Designing a minibinder against RPUSD4

The target is the mitochondrial pseudouridylate synthase RPUSD4 from entelegyne spiders. Its site runs along a helix near the N terminus, where hydrophobic side chains lie among arginines, and extends onto neighboring loops. The binder has 93 residues and meets this surface with two helices.

Target sequence: MRLRFLHGIFQEISCIQRRFISICVQRKNKIEPSFRTKNTHCYRTLFPFDNLTELSEHLASSVVYNKNGLIAINKPYGIKIHGHEQPGTRSKDGQRFLIPSIPECDLTLEDALEKLQERLNVPTLTILKSAERYTSGIVLLSTNEKTSNAVKNSFNRAKFQKIPHLTHWALTFGYPGSNYKKEKVGIKFLELENEEKKQPVIVQDPSKKACVNKRVFPVHVEYRVLSVNKDLQTSLVEIGSSSVKYHFVRVYASSQICSILGDMMYSNRMNTVLGVPVKVQIEHCHAFDLPPLPDKMTKTLNLPKGSNCSMIPTMLHLRSIFLPSFKGKDLTIEASLPHHFQWTAERLKLLDCAV

Starting binder: SESEKIEKKYKKRIRELLKRLRELADEYEEALKRLVELADSDDDSDEIWIEIAEIEMELDQIEREFQKAAKALYKLIKEMIEFWEREEEKAKQ

A model of the two together, with the target as the first chain:
């Protein structure tokens, strides 16, 4: 009677859900690697590596400095440094890309080091500093403890001298009111009601006591706007910082400059009203509420109408690292822009086209 | 009776949601067929890759709608069960 009706309904629900899951699995299995390798859109070929051997070959070809026991690599976008995620879980940086550019495979920089040691003919490699997963650019590697200590000493000297020695280039959605700023800020975590998520926030004029008590982490930051496109509401910004802890550059940009183009995690902290950036209260920031990009921008970037920032890689690149008095000499290491960043910047008329 | 009208209304809404879930599964399967055909073609123009990306967005939207409809269906069944429990309690009076 009523139990017979419920039994019938639950059997139908189960059948439909099993069917739907099966079709979703077919989707994942039938999307061929050819989407990733065909010459179409550069955002679709960001992660062409199927295994550690391929990744190690690319990393070896991406060495930009190799001297005095210090090796620097220009890391491609999307490579994790440490840690392994369970299959089928979302990354810390937000939602799945709608264009399949970064697979859910568990290749990490750390796992590639053994093969890289062999290719570079060095006894060991230790990661000293690295661009984050969704940031391209410099990775510093050491081949011995003496060099590791020399780099640490250079970093400490930069911090004592209040030098923002880590320089990023970013493409922003919107452009800031000021073309230049140099300041000292703090960064700390806020605990929100649901306890699950601590949110990093910028603290203006951090007190000496709060910094000493480690409630707030102090950061020296300096940014300059290198180029603006007012028609497309975009800019190219150079951001120097003394630290990258707690996603500092992304958090600072989203709250104090403009959202970094393609940043799915922190873009909801800034909105635009008639071309002017406006802060959004952190309690109202939802990672899943990604507004569509302006039609002009989607056309300019050859993206489907209605695309949001999940269709764009995070436009953040660790461009240079300054090491004062590294083994007696000042050293600046630079990494060239990756193709997707340069292509985007040229299309947005924020850089001159090379060709 | 009034009780019979309410129960028929619940059953009607449940069947409508089941029909919606089937429609979403059908739509998803058809969009996937179109995607596979484009992916298997020799055409690698920008227009084809844009069309593929549009279908990928459609598939993701259908997944979200399916999850939403499934949640609504389970909630509705729970409400109907609670209604039946209240009706049984009244009948014992």
């Amino acid at each position: 009677m009523r139990l017979r009706f419920l039994h019938g309904i639950f059997q139908e629900i189960s059948c439909i859900q099993r069917r739907f899951i099966s079709i979703c699995v077919q989707r994942k299995n039938k999307i061929e690697p050819s989407f990733r390798t065909k010459n179409t859109h550069c955002y679709r070929t960001l992660f062409p590596f199927d295994n550690l051997t391929e990744l190690s070959e690319h990393l070896a070809s991406s060495v930009v400095y190799n001297k005095n026991g210090l090796i620097a690599i220009n890391k491609p976008y999307g490579i994790k440094i440490h840690g392994h995620e369970q299959p089928g879980t979302r990354s810390k940086d937000g939602q799945r890309f709608l264009i399949p550019s970064i697979p859910e495979c568990d290749l990490t920089l750390e796992d590639a080091l053994e093969k890289l040691q062999e290719r570079l003919n060095v006894p060991t490699l230790t990661i000293l500093k690295s661009a984050e997963r969704y940031t391209s650019g410099i990775v510093l590697l050491s081949t011995n403890e003496k060099t590791s200590n020399a780099v640490k000493n250079s970093f400490n000297r930069a911090k004592f001298q209040k030098i923002p020695h880590l320089t990023h280039w970013a493409l922003t959605f919107g452009y800031p009111g000021s073309n230049y700023k140099k300041e000292k800020v703090g960064i700390k975590f806020l605990e929100l009601e649901n306890e699950e998520k601590k949110q990093p926030v910028i603290v203006q004029d951090p007190s000496k006591k709060a910094c000493v008590n480690k409630r707030v982490f102090p950061v020296h930051v300096e940014y300059r706007v290198l180029s603006v496109n007012k028609d497309l509401q975009t800019s190219l910004v150079e951001i120097g910082s003394s630290s990258v802890k707690y996603h500092f550059v992304r958090v600072y940009a989203s709250s104090q400059i403009c959202s970094i183009l393609g940043d799915m995690m922190y873009s909801n902290r800034m909105n635009t009203v008639l071309g002017v950036p406006v802060k959004v209260q952190i309690e109202h920031c939802h990672a899943f509420d990604l507004p569509p990009l302006p039609d002009k921008m989607t056309k300019t970037l050859n993206l489907p109408k209605g695309s949001n920032c999940s269709m764009i890689p995070t436009m953040l690149h660790l461009r240079s690292i300054f090491l004062p008095s590294f083994k007696g000499k000042d050293l600046t290491i630079e990494a060239s822009l990756p193709h997707h960043f340069q292509w985007t910047a040229e299309r947005l008329k924020l850089l001159d086209c090379a060709v | 009776s009034e009780s019979e009208k309410i129960e028929k209304k619940y059953k009607k809404r449940i069947r409508e949601l089941l029909k919606r879930l089937r429609e979403l599964a059908d739509e998803y399967e058809e969009a996937l067929k179109r995607l596979v055909e484009l992916a298997d073609s020799d055409d690698d123009s920008d227009e084809i890759w844009i069309e593929i990306a549009e279908i990928e967005m459609e598939l993701d939207q259908i997944e979200r709608e399916f999850q939403k409809a499934a949640k609504a269906l389970y909630k509705l069944i729970k409400e109907m069960i609670e209604f039946w429990e209240r009706e049984e309690e009244k009948a014992k009076q």

Every structure and every change in binding here is computed, not measured. Each variant adds a few swaps to the incumbent, the best design so far, and is judged against it.

The predicted binding call for Y28L+L32Q+W49L is a large loss. On the first helix, Tyr28 covers the target's Phe20, Ile23 and Cys24 and hydrogen-bonds to Arg27, while leucine keeps only Phe20 and Ile23. Gln32 leaves the target's Gln26 and Arg27 for Ile23. On the second helix, Leu49 gives up tryptophan's hold on the target's Phe35 and Arg44. Lost packing is the likely cost.

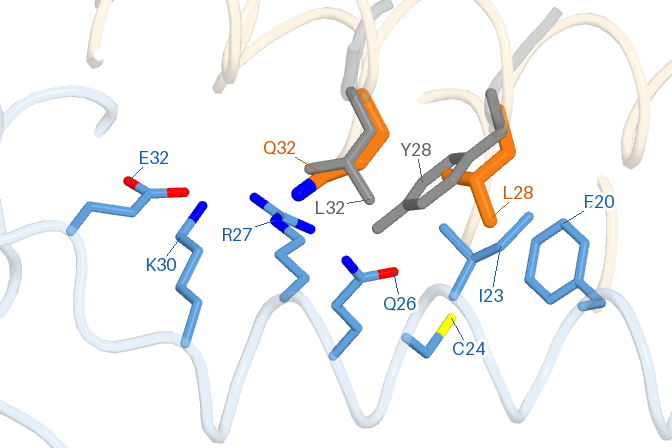
Y28L and L32Q near the target's Phe20, Ile23 and Arg27, with old side chains gray, new ones orange and target residues blue. These views use one predicted model apiece and draw its polar contacts as dashes; a bond that most other predictions lack is treated as absent in the text.

After I14M+E54Q+L59Q, the binder is expected to gain affinity, and this variant becomes the incumbent. Met14 rests on the target's Phe5 where isoleucine touched Ile9, and Gln54 eases away from the target's Pro304. Leu59 only leaned on the target's Arg27, but glutamine hydrogen-bonds to it. A polar partner plausibly suits that arginine, though no swap can take sole credit.

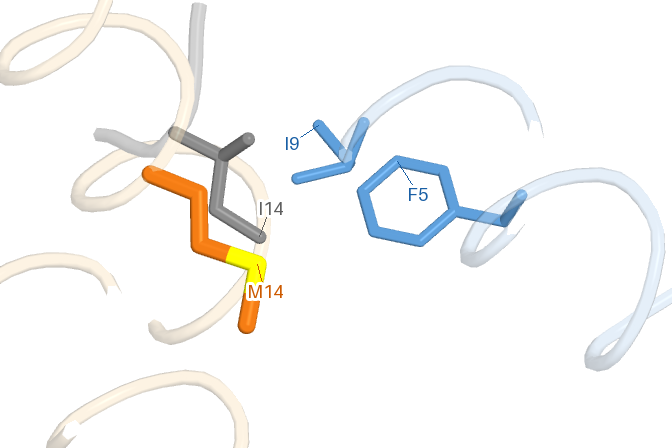
I14M beside the target's Phe5 and Ile9.

With L18F+I52M+D60E introduced, predicted affinity falls sharply. Phe18 adds contact with the target's Ile9, and Met52 meets its Phe35 as isoleucine did. The longer Glu60, however, loses aspartate's salt bridge to the target's Arg96 and its packing against Leu98. Keeping a charge need not keep its partners.

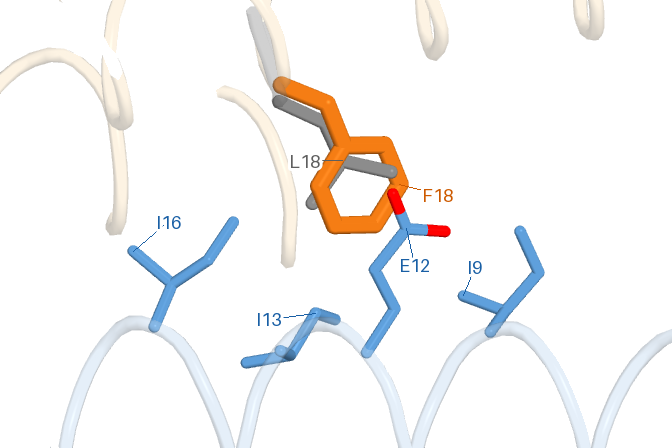
L18F among the target's Ile9, Glu12, Ile13 and Ile16.

For the A53E+D60E variant, modelled binding deteriorates. Ala53, on the second helix, sits against the target's Ile99 and Pro304. Glutamate instead hydrogen-bonds to the backbone of the target's His41 and pairs with Arg44, which also draws Glu60 from Arg96. The binder shifts and loses backbone hydrogen bonds to the target's Lys38, perhaps offsetting the new bonds.

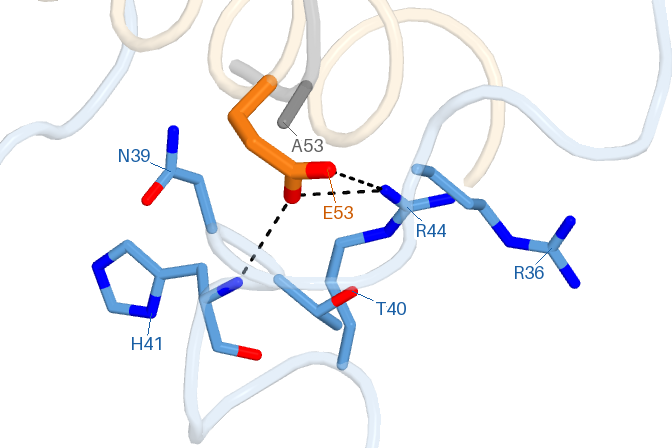
A53E near the target's Thr40, His41 and Arg44, with the old binder laid onto the new pose.

Introduced into this binder, L38H+D46T+E56Y is a predicted setback. His38 and Thr46 make firmer contact, with the target's Phe35 and Asn302 respectively. Tyr56 packs against the target's Arg27 and Pro100 and hydrogen-bonds to Glu32, but sacrifices glutamate's salt bridges to Arg27 and Arg44. A spot between two arginines probably wants an acid.

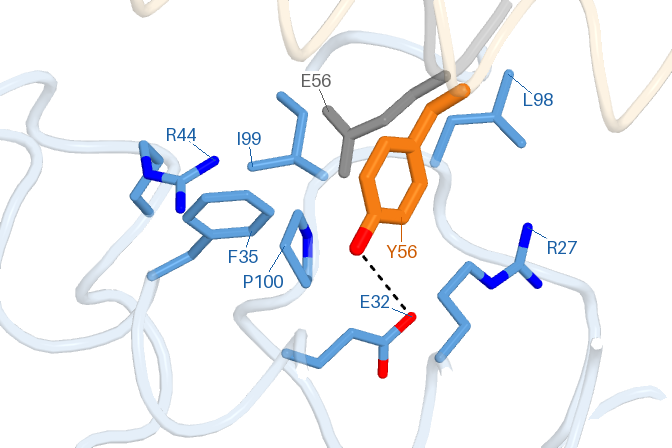
E56Y amid the target's Arg27, Glu32, Arg44 and Pro100.

The computed call for V36E+K68E is no real change, so the incumbent stays. Late in the first helix, Glu36 trades valine's contact with the target's Ile31 for a salt bridge to Lys30. Glu68 just brushes the target's Arg96 and Phe97, where lysine had no steady partner. The pose shifts, and the gains and losses may simply cancel.

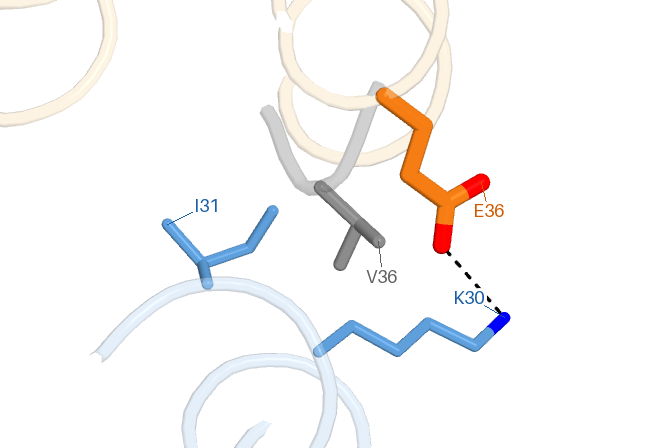
V36E beside the target's Lys30 and Ile31.

After W49Q+A53E, the binder is expected to have lower affinity than the incumbent. Trp49 spreads across the target's Phe35, Lys38, Thr40 and Arg44, whereas glutamine only grazes Phe35 and Asn39. Glu53 again bonds to the target's His41 and Arg44 as the binder moves, apparently without making up for the missing ring.

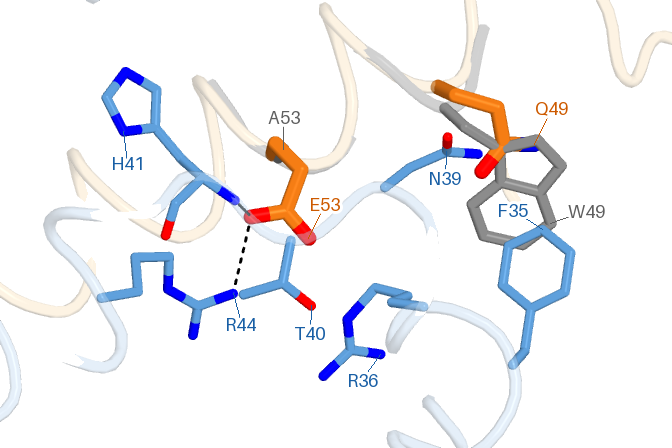
W49Q and A53E near the target's Phe35, His41 and Arg44, with the old binder laid onto the new pose.

With L35Q+V36E+E56S in place, modelled affinity drops steeply. Leu35 and Val36 both pack against the target's Ile31, and neither polar replacement does. This time Glu36 forms no salt bridge to the target's Lys30. Ser56 has just a backbone hydrogen bond to the target's Arg27 in place of two salt bridges, so hydrophobic cover and charge pairing disappear together.

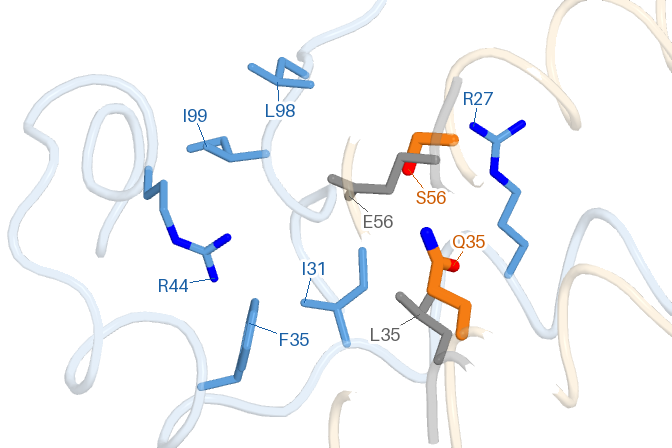
L35Q and E56S near the target's Arg27, Ile31 and Arg44.

For the Q61A+M80Y variant, predicted binding improves, and it takes over as the incumbent with the earlier three swaps retained. Gln61 has no steady contact, but alanine tucks against the target's Pro100 and Met311. Farther along the second helix, Tyr80 packs on the target's Leu6 where methionine met Phe5. The small alanine may let the helix settle closer, although the two swaps are never separated.

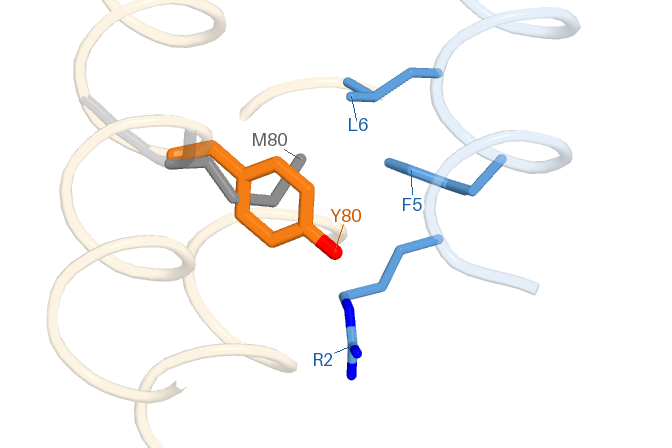
M80Y near the target's Arg2, Phe5 and Leu6, with the old binder laid onto the new pose.

Added to this incumbent, D60E+R64H+A69V is a major predicted setback. Asp60 now pairs with the target's Arg44 and packs against Pro100 and Ser101, and glutamate keeps only the salt bridge. Arg64 hydrogen-bonds to the target backbone at Gln95, Leu98 and Ile99, while histidine finds no steady contact. Position 69 stays clear of the target either way. A looser grip on this loop could explain the result.

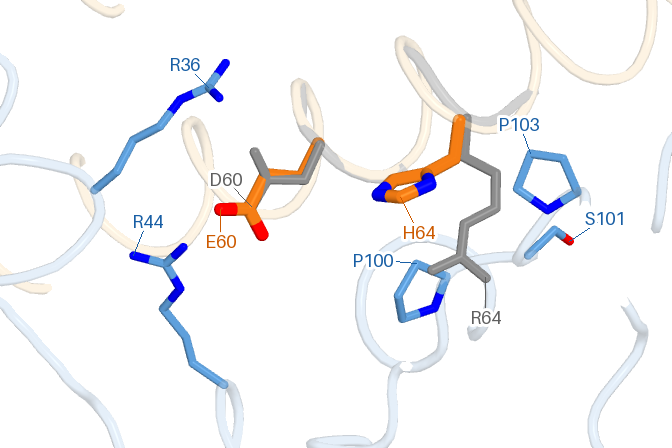
D60E and R64H near the target's Arg44, Pro100 and Ser101, with the old binder laid onto the new pose.

The modelled call for E63N+A70M is a loss. Asn63 touches the target's Phe20 just as glutamate does, and Met70 reaches the target's Ile13 and Gln17, where alanine hardly makes contact. The binder's Leu18 loses that same Ile13, hinting at crowding, but the contacts offer no clear explanation.

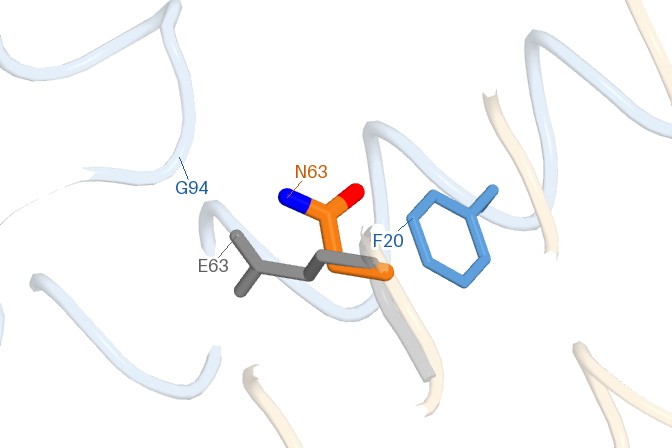
E63N beside the target's Phe20, with the old binder laid onto the new pose.

After D60E+K75A, the binder is expected to show far lower affinity. Neither lysine nor alanine at 75 has a steady target contact, which points to position 60. Glu60 again keeps the target's Arg44 but loses Pro100 and Ser101. One extra methylene seems enough to spoil the fit.

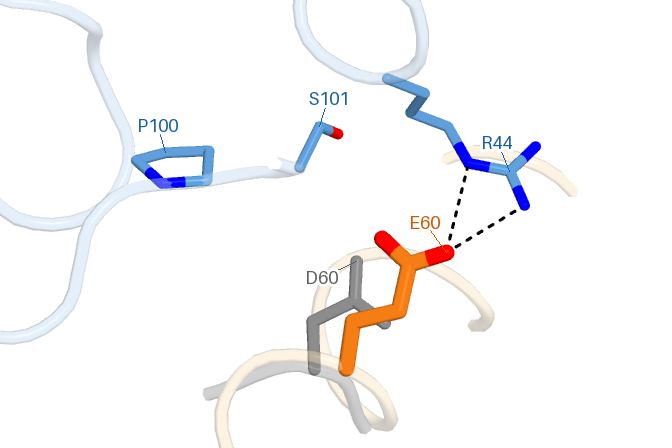
D60E with the target's Arg44, Pro100 and Ser101.

With W49Q+A53E introduced into the newer incumbent, computed affinity falls. Gln49 keeps tryptophan's present partners, the target's Phe35 and Asn39, though with less surface to offer. Glu53 bonds to the target's His41 and Arg44 where alanine simply nestles against Thr40 and His41. Nearby, the binder's Met57 loses the target's Pro304 and Met311, suggesting that the larger residue disturbs its neighbors.

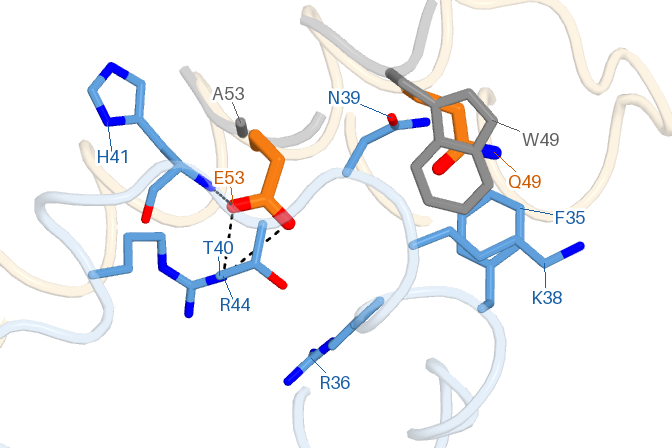
W49Q and A53E by the target's Phe35, Asn39, His41 and Arg44.

For the A53E+E63N variant, binding is predicted to deteriorate. Asn63 stays on the target's Phe20 but removes a negative charge from an arginine-rich site. Glu53 makes its usual bonds, while the binder's Glu56 loses a hydrogen bond to the target's Thr40 and Asp60 leaves the target's Ser101. The added acid may be competing with those already there.

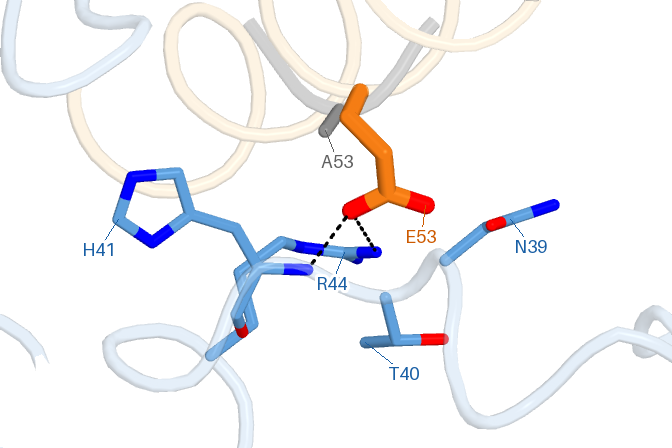
A53E next to the target's Thr40, His41 and Arg44.

Introduced into this binder, I52M+A53E+R64H is a roughly neutral change in predicted binding, and the incumbent stands. Met52 lets go of the target's Phe35, and His64 touches the target's Pro100 but loses arginine's backbone hydrogen bonds. Glu53 pairs with the target's Arg44, and Glu63 gains a salt bridge to the target's Arg27. The contacts do not readily explain the tie, but it suggests that none of these swaps is always costly, and adds to the suspicion on D60E.

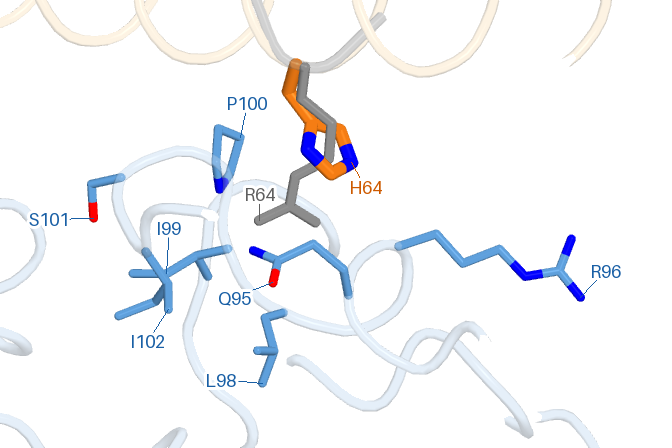
R64H along the target's loop from Gln95 to Ile102.

The predicted call for A53E+A70M is a loss. Both alanines give way to longer side chains, with Glu53 bonding to the target's His41 and Arg44, and Met70 packing against its Ile13 and Gln17. Once more the binder's Leu18 loses the target's Ile13 and Glu56 loses the target's Thr40. The new contacts appear to displace established ones.

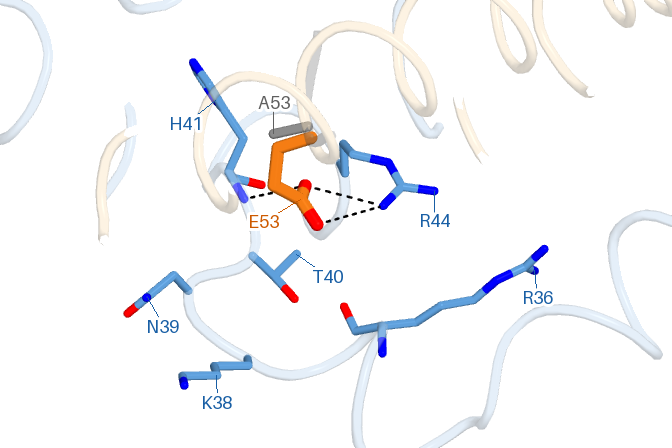
A53E among the target's Asn39, Thr40, His41 and Arg44.

The best design overall carries I14M+E54Q+L59Q+Q61A+M80Y. It is predicted to bind far better than the start, with a confidently modelled interface.

Final binder: SESEKIEKKYKKRMRELLKRLRELADEYEEALKRLVELADSDDDSDEIWIEIAQIEMEQDAIEREFQKAAKALYKLIKEYIEFWEREEEKAKQ

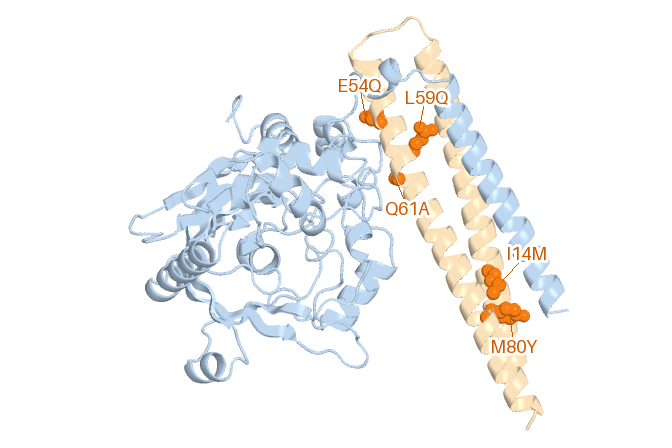
The final complex, with the target pale blue, the binder pale orange and side chains that differ from the start as orange spheres.

The predictions favor hydrophobic cover along the target's N-terminal helix, supplied by the binder's Met14, Leu18, Tyr28, Phe66, Tyr74, Ile77 and Tyr80, with Leu35 and a large aromatic at 49 covering the target's Ile31 and Phe35. They favor polar partners for the target's arginines: Glu56 between Arg27 and Arg44, Gln59 at Arg27 and the short Asp60 at Arg44. Alanine suits binder positions 53, 61 and 70. Arg64 anchors the target loop around Leu98, though one variant does without it at no clear predicted cost.

Because the swaps come in groups, each preference is an inference. The clearest thing to avoid is glutamate at 60, since every variant carrying it is predicted to bind worse. The predictions also lean against shrinking the aromatics at 28 and 49, removing the acids at 56 and 63, and enlarging Ala53 or Ala70, even when that adds a salt bridge or fresh packing.